# Design review: a helical minibinder for a Weissella phage protein

The binder covers a patch of a Weissella phage protein made of several strands, their adjoining loops and one face of a helix. The surface mixes hydrophobic side chains with charged ones, most of them acidic.

Target sequence: MKAIKKPIPVDVWQAVAEKQFNGKTFIVIDGADPDEVKKLVAEGYKSIGNQKDLHFEVETLEGTMRGEIDDYLVRGVQGELYVIKKYIFEQTYDVIG

Starting binder, 63 residues: QETEEEREAEILFQFLLYLERQLKKAKGKGGKALKELKAEYQEAKREFSSYPSASSRYFRFFQ

Folding the sequences together gives this model.
């Protein structure tokens, strides 16, 4: 049996490195308004500010997923957060708005 | 089409959320590390309050 996944839109944000006023760098979710960022944090998103290992994480029921700078944070069709590598996102998704 | 000022406020707001999480983790420990975190947090709050509160997206976070 062959199947094609239904093309259901999901919410996605790129995690980017940004410099702070104090000269340190940390990861932010690009383009998310403040309520959305607070919601993502409540859903398990964390920025990891270790200057020798900047990354982000997503706490899931199955464990912690690690995301790197420029990777994408996705809210799936059932509301679950997960990480997609930048190059995979660019090969497999269309940005629709 | 985000202005430079709106972008800077967005970045700093997320940094404030990060610092709040670090403060919660350090709360029971005290000492120099907690003092430094508190100072960093207060400095970041002062910087954040310097942004215009006219943006409705950040209005309630400038209180």
């Amino acid at each position: 049996m062959k199947a094609i996944k239904k093309p259901i839109p999901v919410d996605v944000w790129q995690a980017v490195a940004e410099k702070q006023f104090n000269g340190k760098t940390f990861i932010v979710i690009d383009g998310a308004d403040p309520d959305e960022v607070k919601k993502l944090v409540a859903e398990g998103y964390k920025s990891i500010g270790n200057q020798k290992d900047l990354h982000f994480e997503v706490e899931t029921l199955e464990g912690t997923m690690r995301g790197e700078i420029d990777d994408y944070l996705v809210r799936g069709v059932q509301g679950e957060l997960y990480v997609i590598k930048k190059y995979i996102f660019e090969q497999t998704y269309d940005v629709i708005g | 089409q985000e202005t430079e000022e709106e972008r800077e406020a967005e970045i700093l707001f997320q940094f404030l959320l990060y610092l709040e999480r670090q403060l919660k983790k350090a709360k029971g420990k005290g000492g120099k590390a907690l003092k430094e975190l508190k100072a960093e947090y207060q400095e970041a709050k002062r910087e954040f309050s310097s942004y215009p509160s006219a943006s409705s997206r950040y209005f309630r976070f400038f209180q």

Binder helix 1 lies across the patch, helix 2 sits by target Phe21, and helix 3 meets target Pro34, Asp35 and Lys38. All structures and binding effects here are computed, not measured. Each round makes substitutions in the parent, meaning the best binder so far.

## Round 1: Y18I

Y18I replaces a helix 1 tyrosine that rests against target Gly49. The prediction is that binding improves, and the variant becomes the parent.

The pose shifts, and Ile18 meets target Val41, Lys46 and Ser47, while binder Glu8 gains hydrogen bonds to target Gln20 and Phe21. A compact hydrophobic side chain probably fits beside Val41 better than the long phenol does.

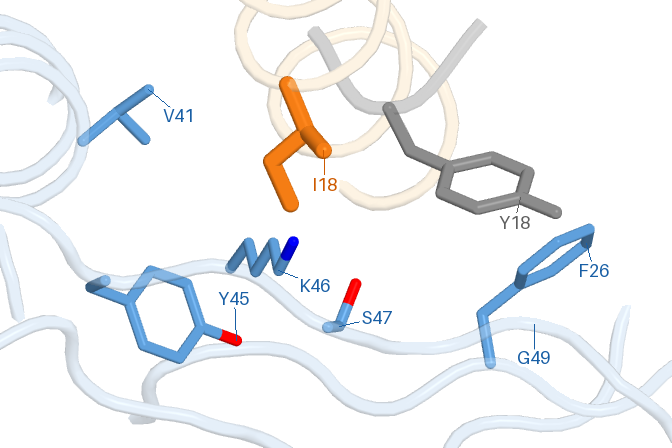
Y18I near target Val41, Lys46 and Gly49, with the old side chain gray, the new one orange and target residues blue. Only one of the repeated predictions is pictured each time, with dashes for its possible hydrogen bonds; some don't hold up in repeat predictions, and the text doesn't count them.

## Round 2: Q14N and R57T

Q14N shortens a helix 1 glutamine that touches target Val28, Ile29 and Val37 and hydrogen-bonds to the Ile29 backbone. R57T replaces a helix 3 arginine that grazes target Pro34. With both in place, the binder is predicted to fall far below the parent.

No reliable pose emerges. Asparagine, one methylene shorter, may fail to reach the backbone, though this round cannot separate the two substitutions.

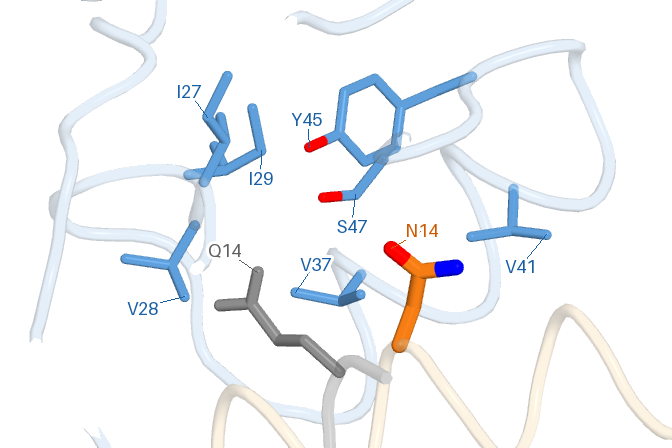
Q14N among target Val28, Ile29 and Val37.

## Round 3: E8D and E10Y

In helix 1, E8D shortens a glutamate that hydrogen-bonds to target Gln20 and the Phe21 backbone, and E10Y replaces one that only brushes target Ile29. Next to the parent, this variant is predicted to bind better, and both substitutions carry forward.

Tyr10 hydrogen-bonds to the target backbone at Ile29, Gly31 and Ala32, while Asp8 has no lasting contact. Binder Arg7 regains a salt bridge to target Asp30, lost in round 1. Tyrosine's reach and the removal of a negative charge near Asp30 could both help, but neither substitution is tested alone.

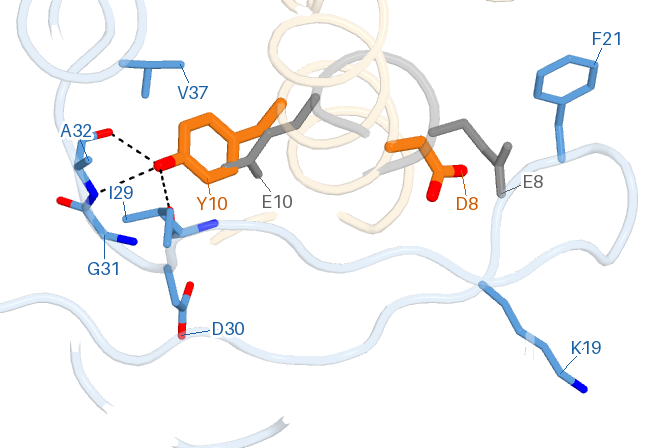
E10Y and E8D with target Phe21, Ile29, Gly31 and Ala32.

## Round 4: F61Y

F61Y adds a hydroxyl to a helix 3 ring lying against target Pro34, Asp35 and Lys38. Modelled with the target, the variant seems no different as a binder, so the parent stays.

Tyr61 keeps that packing and hydrogen-bonds to the Asp35 side chain and backbone. These bonds may only repay the cost of displacing water.

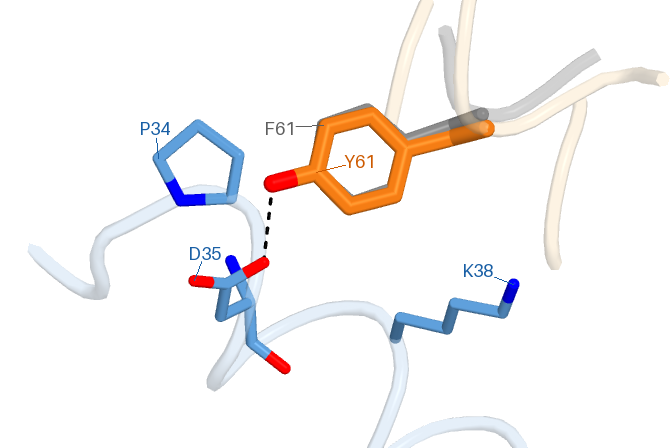
F61Y beside target Pro34, Asp35 and Lys38.

## Round 5: E4P and R21K

E4P replaces a glutamate near the start of helix 1 that makes no stable target contact. R21K changes an arginine that touches target Val41 and Ala42 and forms a salt bridge with Glu59. The predicted call is no change in binding, and the parent stands.

Pro4 stays off the interface. Lys21 loses the salt bridge but touches Val41 and hydrogen-bonds to the Val41 and Ala42 backbone, possibly an even trade.

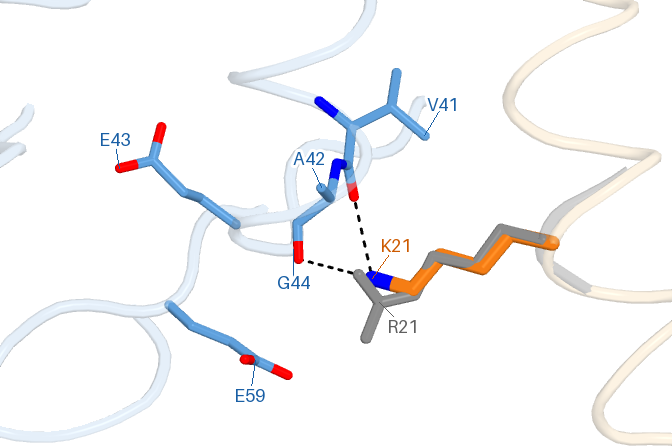
R21K near target Val41, Ala42 and Glu59.

## Round 6: R21K

R21K alone replaces the arginine that spans target Val41, Ala42 and Glu59. With lysine in place, the binder is expected to match the parent, which is retained.

Lys21 lies against Val41 and hydrogen-bonds to its backbone. The Glu59 salt bridge seems dispensable, as ion pairs exposed to water often are.

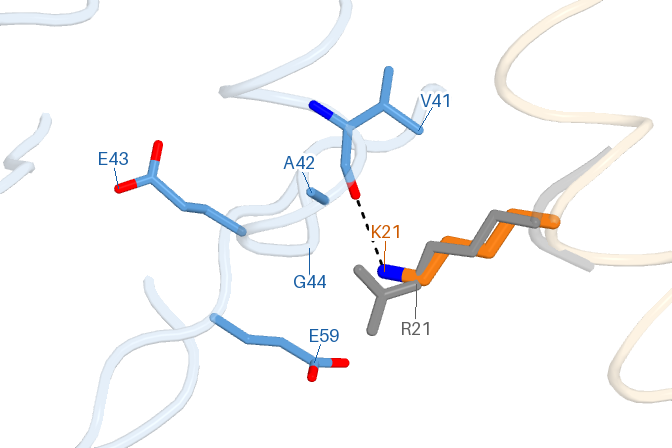
R21K with target Val41, Ala42, Gly44 and Glu59.

## Round 7: R57Q

R57Q removes the charge from the helix 3 side chain that skims target Pro34. Compared with the parent, the variant is predicted to bind equally well and is not adopted.

Gln57 makes no persistent contact. Arginine seems unnecessary here, which points suspicion toward Q14N in round 2, although threonine could have its own cost in a helix.

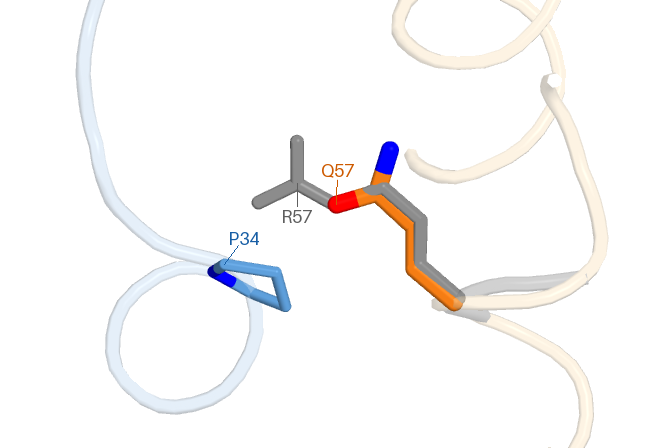
R57Q near target Pro34.

## Round 8: I11V

I11V trims a helix 1 isoleucine that sits on target Glu18 and Val28. In the modelled complex, the variant seems neither stronger nor weaker, and the parent remains.

Val11 keeps both contacts and also touches target Phe26. Either branched hydrophobic side chain apparently covers these strands adequately.

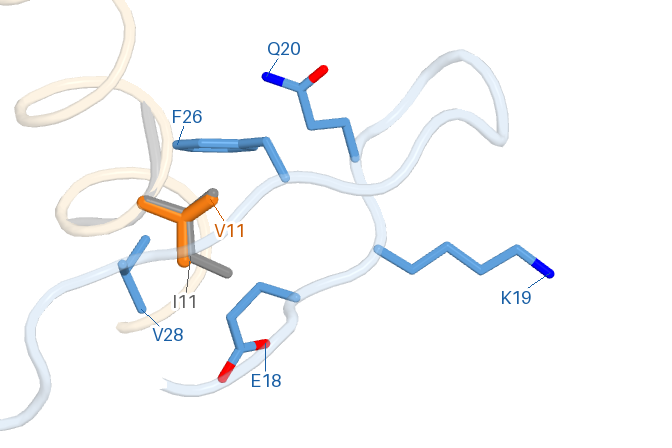
I11V against target Glu18, Phe26 and Val28.

## Round 9: L17V

L17V shortens a helix 1 leucine nestled against Val37, Lys38 and Val41 of the target helix. The prediction is reduced binding, so leucine stays.

Val17 touches the same three residues, so its partners alone do not explain the loss. Other contacts rearrange, with binder Ile18 leaving target Tyr45. Valine may fill the space less snugly, and it favors helices less than leucine does.

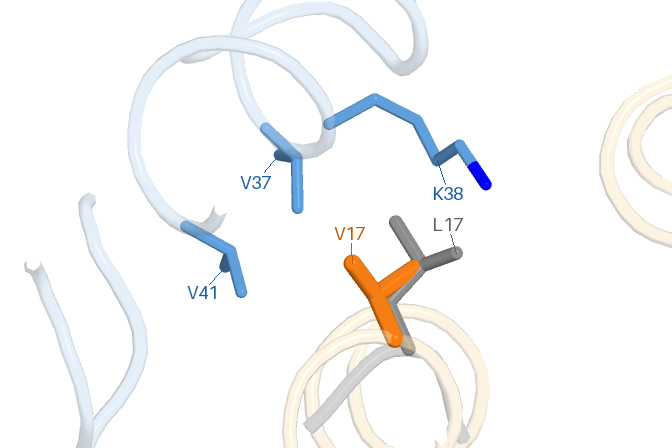
L17V facing target Val37, Lys38 and Val41.

## Round 10: F15E and F61Y

F15E puts an acid in place of a helix 1 ring that contacts target Gln20 and Phe26. F61Y again alters the ring on target Pro34, Asp35 and Lys38. With both in place, computed binding is level with the parent, and neither is kept.

Glu15 still touches Phe26 and now hydrogen-bonds to Gln20, while Tyr61 repeats its bonds to Asp35. Since F61Y alone is neutral, glutamate seems tolerated, perhaps because its hydrogen bond offsets the lost ring packing.

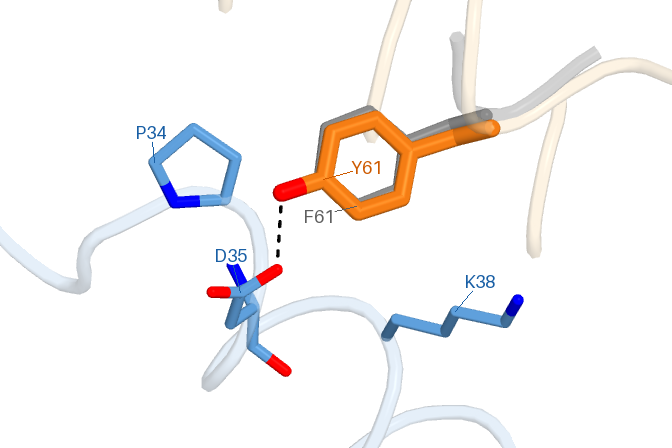
F61Y with target Pro34, Asp35 and Lys38.

## Round 11: R21M

R21M puts an uncharged chain in place of the arginine contacting target Val41, Ala42 and Glu59. Next to the parent, the variant is expected to bind about as well, and the parent holds.

Met21 touches only Val41. Arginine, lysine and methionine all share that contact, suggesting that a long side chain suffices here, charged or not.

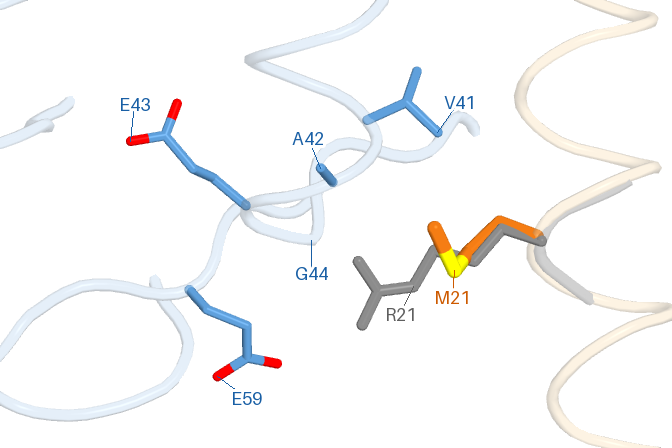
R21M near target Val41, Ala42 and Glu59.

## Round 12: E4P and I11V

E4P changes the glutamate outside the interface, and I11V shortens the isoleucine on target Glu18 and Val28. Modelled in complex, the variant looks equivalent to the parent and is set aside.

Val11 retains both partners, and Pro4 has no regular one. Proline is probably tolerated because the first turn of a helix does not need its backbone amide hydrogens for helical bonding.

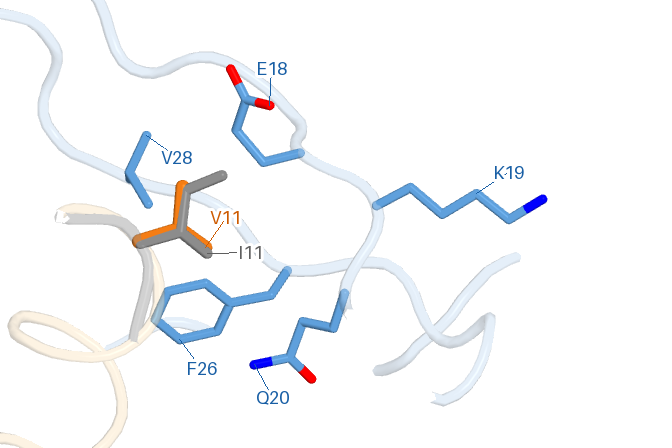
I11V beside target Glu18, Phe26 and Val28.

## Round 13: R21K and F59L

R21K revisits the arginine at target Val41, Ala42 and Glu59, while F59L replaces a helix 3 phenylalanine with no consistent target contact. The prediction is no effect on binding, leaving the parent in place.

Lys21 again hydrogen-bonds to the Val41 and Ala42 backbone. Leu59 does not engage the target either, and presumably preserves enough of any role the ring has in the fold.

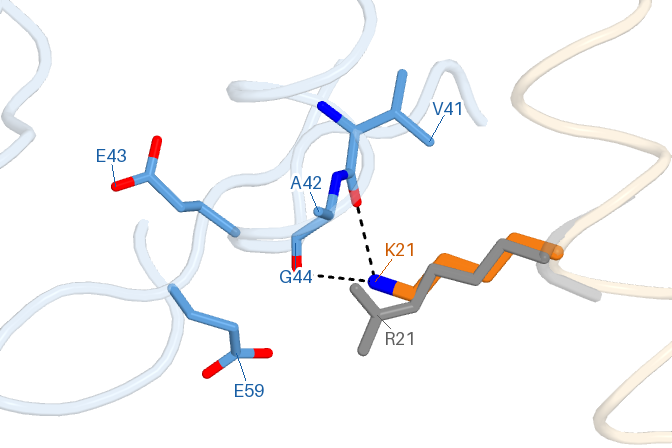
R21K beside target Val41, Ala42 and Glu59.

## Round 14: Y10A and L12V

Y10A removes the tyrosine bonded to the target backbone at Ile29, Gly31 and Ala32. L12V shortens a helix 1 leucine on target Phe21. With these in place, the binder is predicted to underperform the parent by a wide margin.

Ala10 loses hold of the target, whereas Val12 still meets Phe21. Binder Leu17 and Ile18 both leave target Val41. The missing hydrogen bonds are a plausible cause, but valine may also disturb the helix.

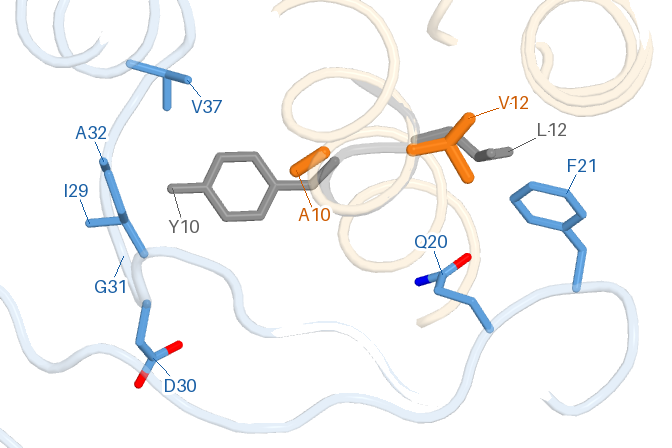
Y10A and L12V with target Phe21, Ile29, Gly31 and Ala32.

## Round 15: L12I and F13L

L12I reshapes the leucine on target Phe21, and F13L replaces the neighboring ring on target Pro34 and Val37. Against the parent, this variant is predicted to bind much worse.

Ile12 keeps Phe21, but Leu13 reaches only Pro34, and binder Leu17 and Ile18 again lose target Val41. The smaller side chain at 13 may loosen the packing. However, this round and round 14 both put a beta-branched residue at binder position 12, which could contribute to both losses.

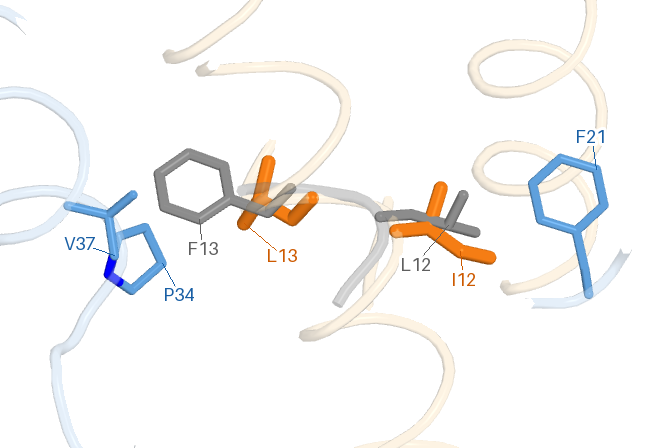
F13L and L12I with target Phe21, Pro34 and Val37.

## Round 16: F15V

F15V puts a short, branched side chain in place of the ring on target Gln20 and Phe26. Modelled with the target, the variant seems a weaker binder and is dropped.

Val15 keeps only Phe26, and binder Lys25 comes close to the like-charged target Lys46. Phenylalanine and glutamate both reach Gln20, so length may matter more here than hydrophobicity.

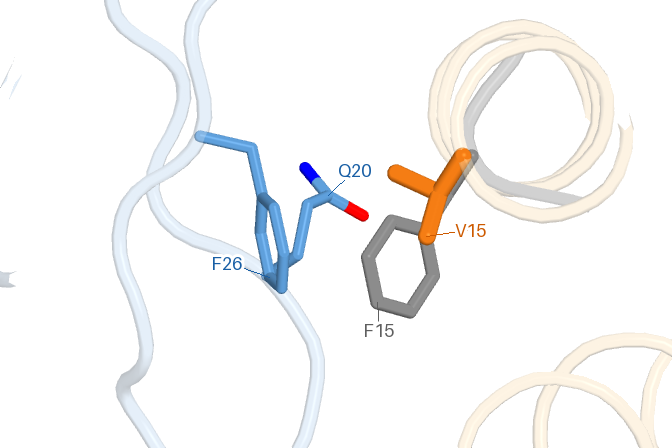
F15V beside target Gln20 and Phe26.

## Round 17: R7Q and E43N

R7Q neutralizes the helix 1 arginine that forms salt bridges with target Glu18 and Asp30. E43N changes a helix 2 glutamate lying against target Phe21. The predicted call is a large loss of binding, and the parent stays.

Gln7 has no stable partner, and Asn43 only brushes target Phe21 and Asn22. Losing the charge pairing is a likely reason, though the two substitutions are not tested separately.

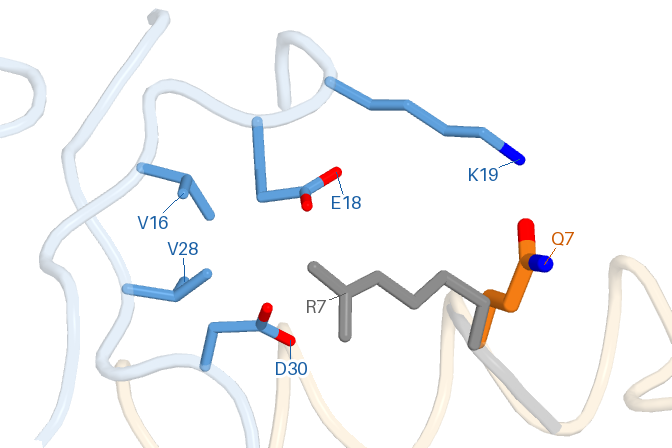
R7Q near target Glu18, Val28 and Asp30.

## What the target wants from a binder

The best design is the round 3 variant, carrying E8D, E10Y and Y18I. It is predicted to bind far better than the starting binder, and its interface is modelled with confidence.

Final sequence: QETEEERDAYILFQFLLILERQLKKAKGKGGKALKELKAEYQEAKREFSSYPSASSRYFRFFQ

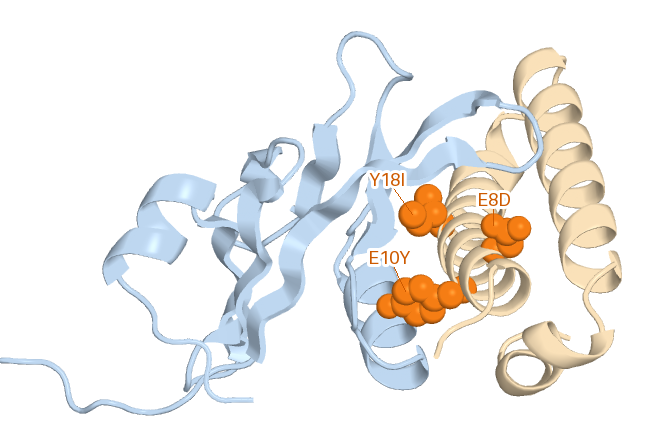
The final complex, with the target pale blue, the binder pale orange and the E8D, E10Y and Y18I side chains as orange spheres.

The predictions favor an interface carried by binder helix 1. The clearest evidence, from single substitutions, supports isoleucine over tyrosine at 18 and leucine over valine at 17, both near target Val41. Position 15 seems to need a side chain long enough to span target Gln20 and Phe26.

Paired substitutions suggest, less directly, keeping a positive Arg7 for target Glu18 and Asp30, Tyr10 and Gln14 for hydrogen bonds to the target backbone around Ile29, Leu12 on target Phe21, and an aromatic Phe13 over target Pro34 and Val37. In support, binder helix 2 covers Phe21, while helix 3 sets Tyr58 and Phe61 on Pro34 and pairs Arg60 with target Asp35.

Binder positions 4, 11, 21, 59 and 61 accept the substitutions tried, and 57 accepts glutamine, all without predicted gain. Extra hydrogen bonds at 61 bring no computed benefit. The predictions argue against valine at 15 or 17, and advise caution about beta-branching at 12, removing the charge at 7, or shortening the side chains at 10, 13 and 14.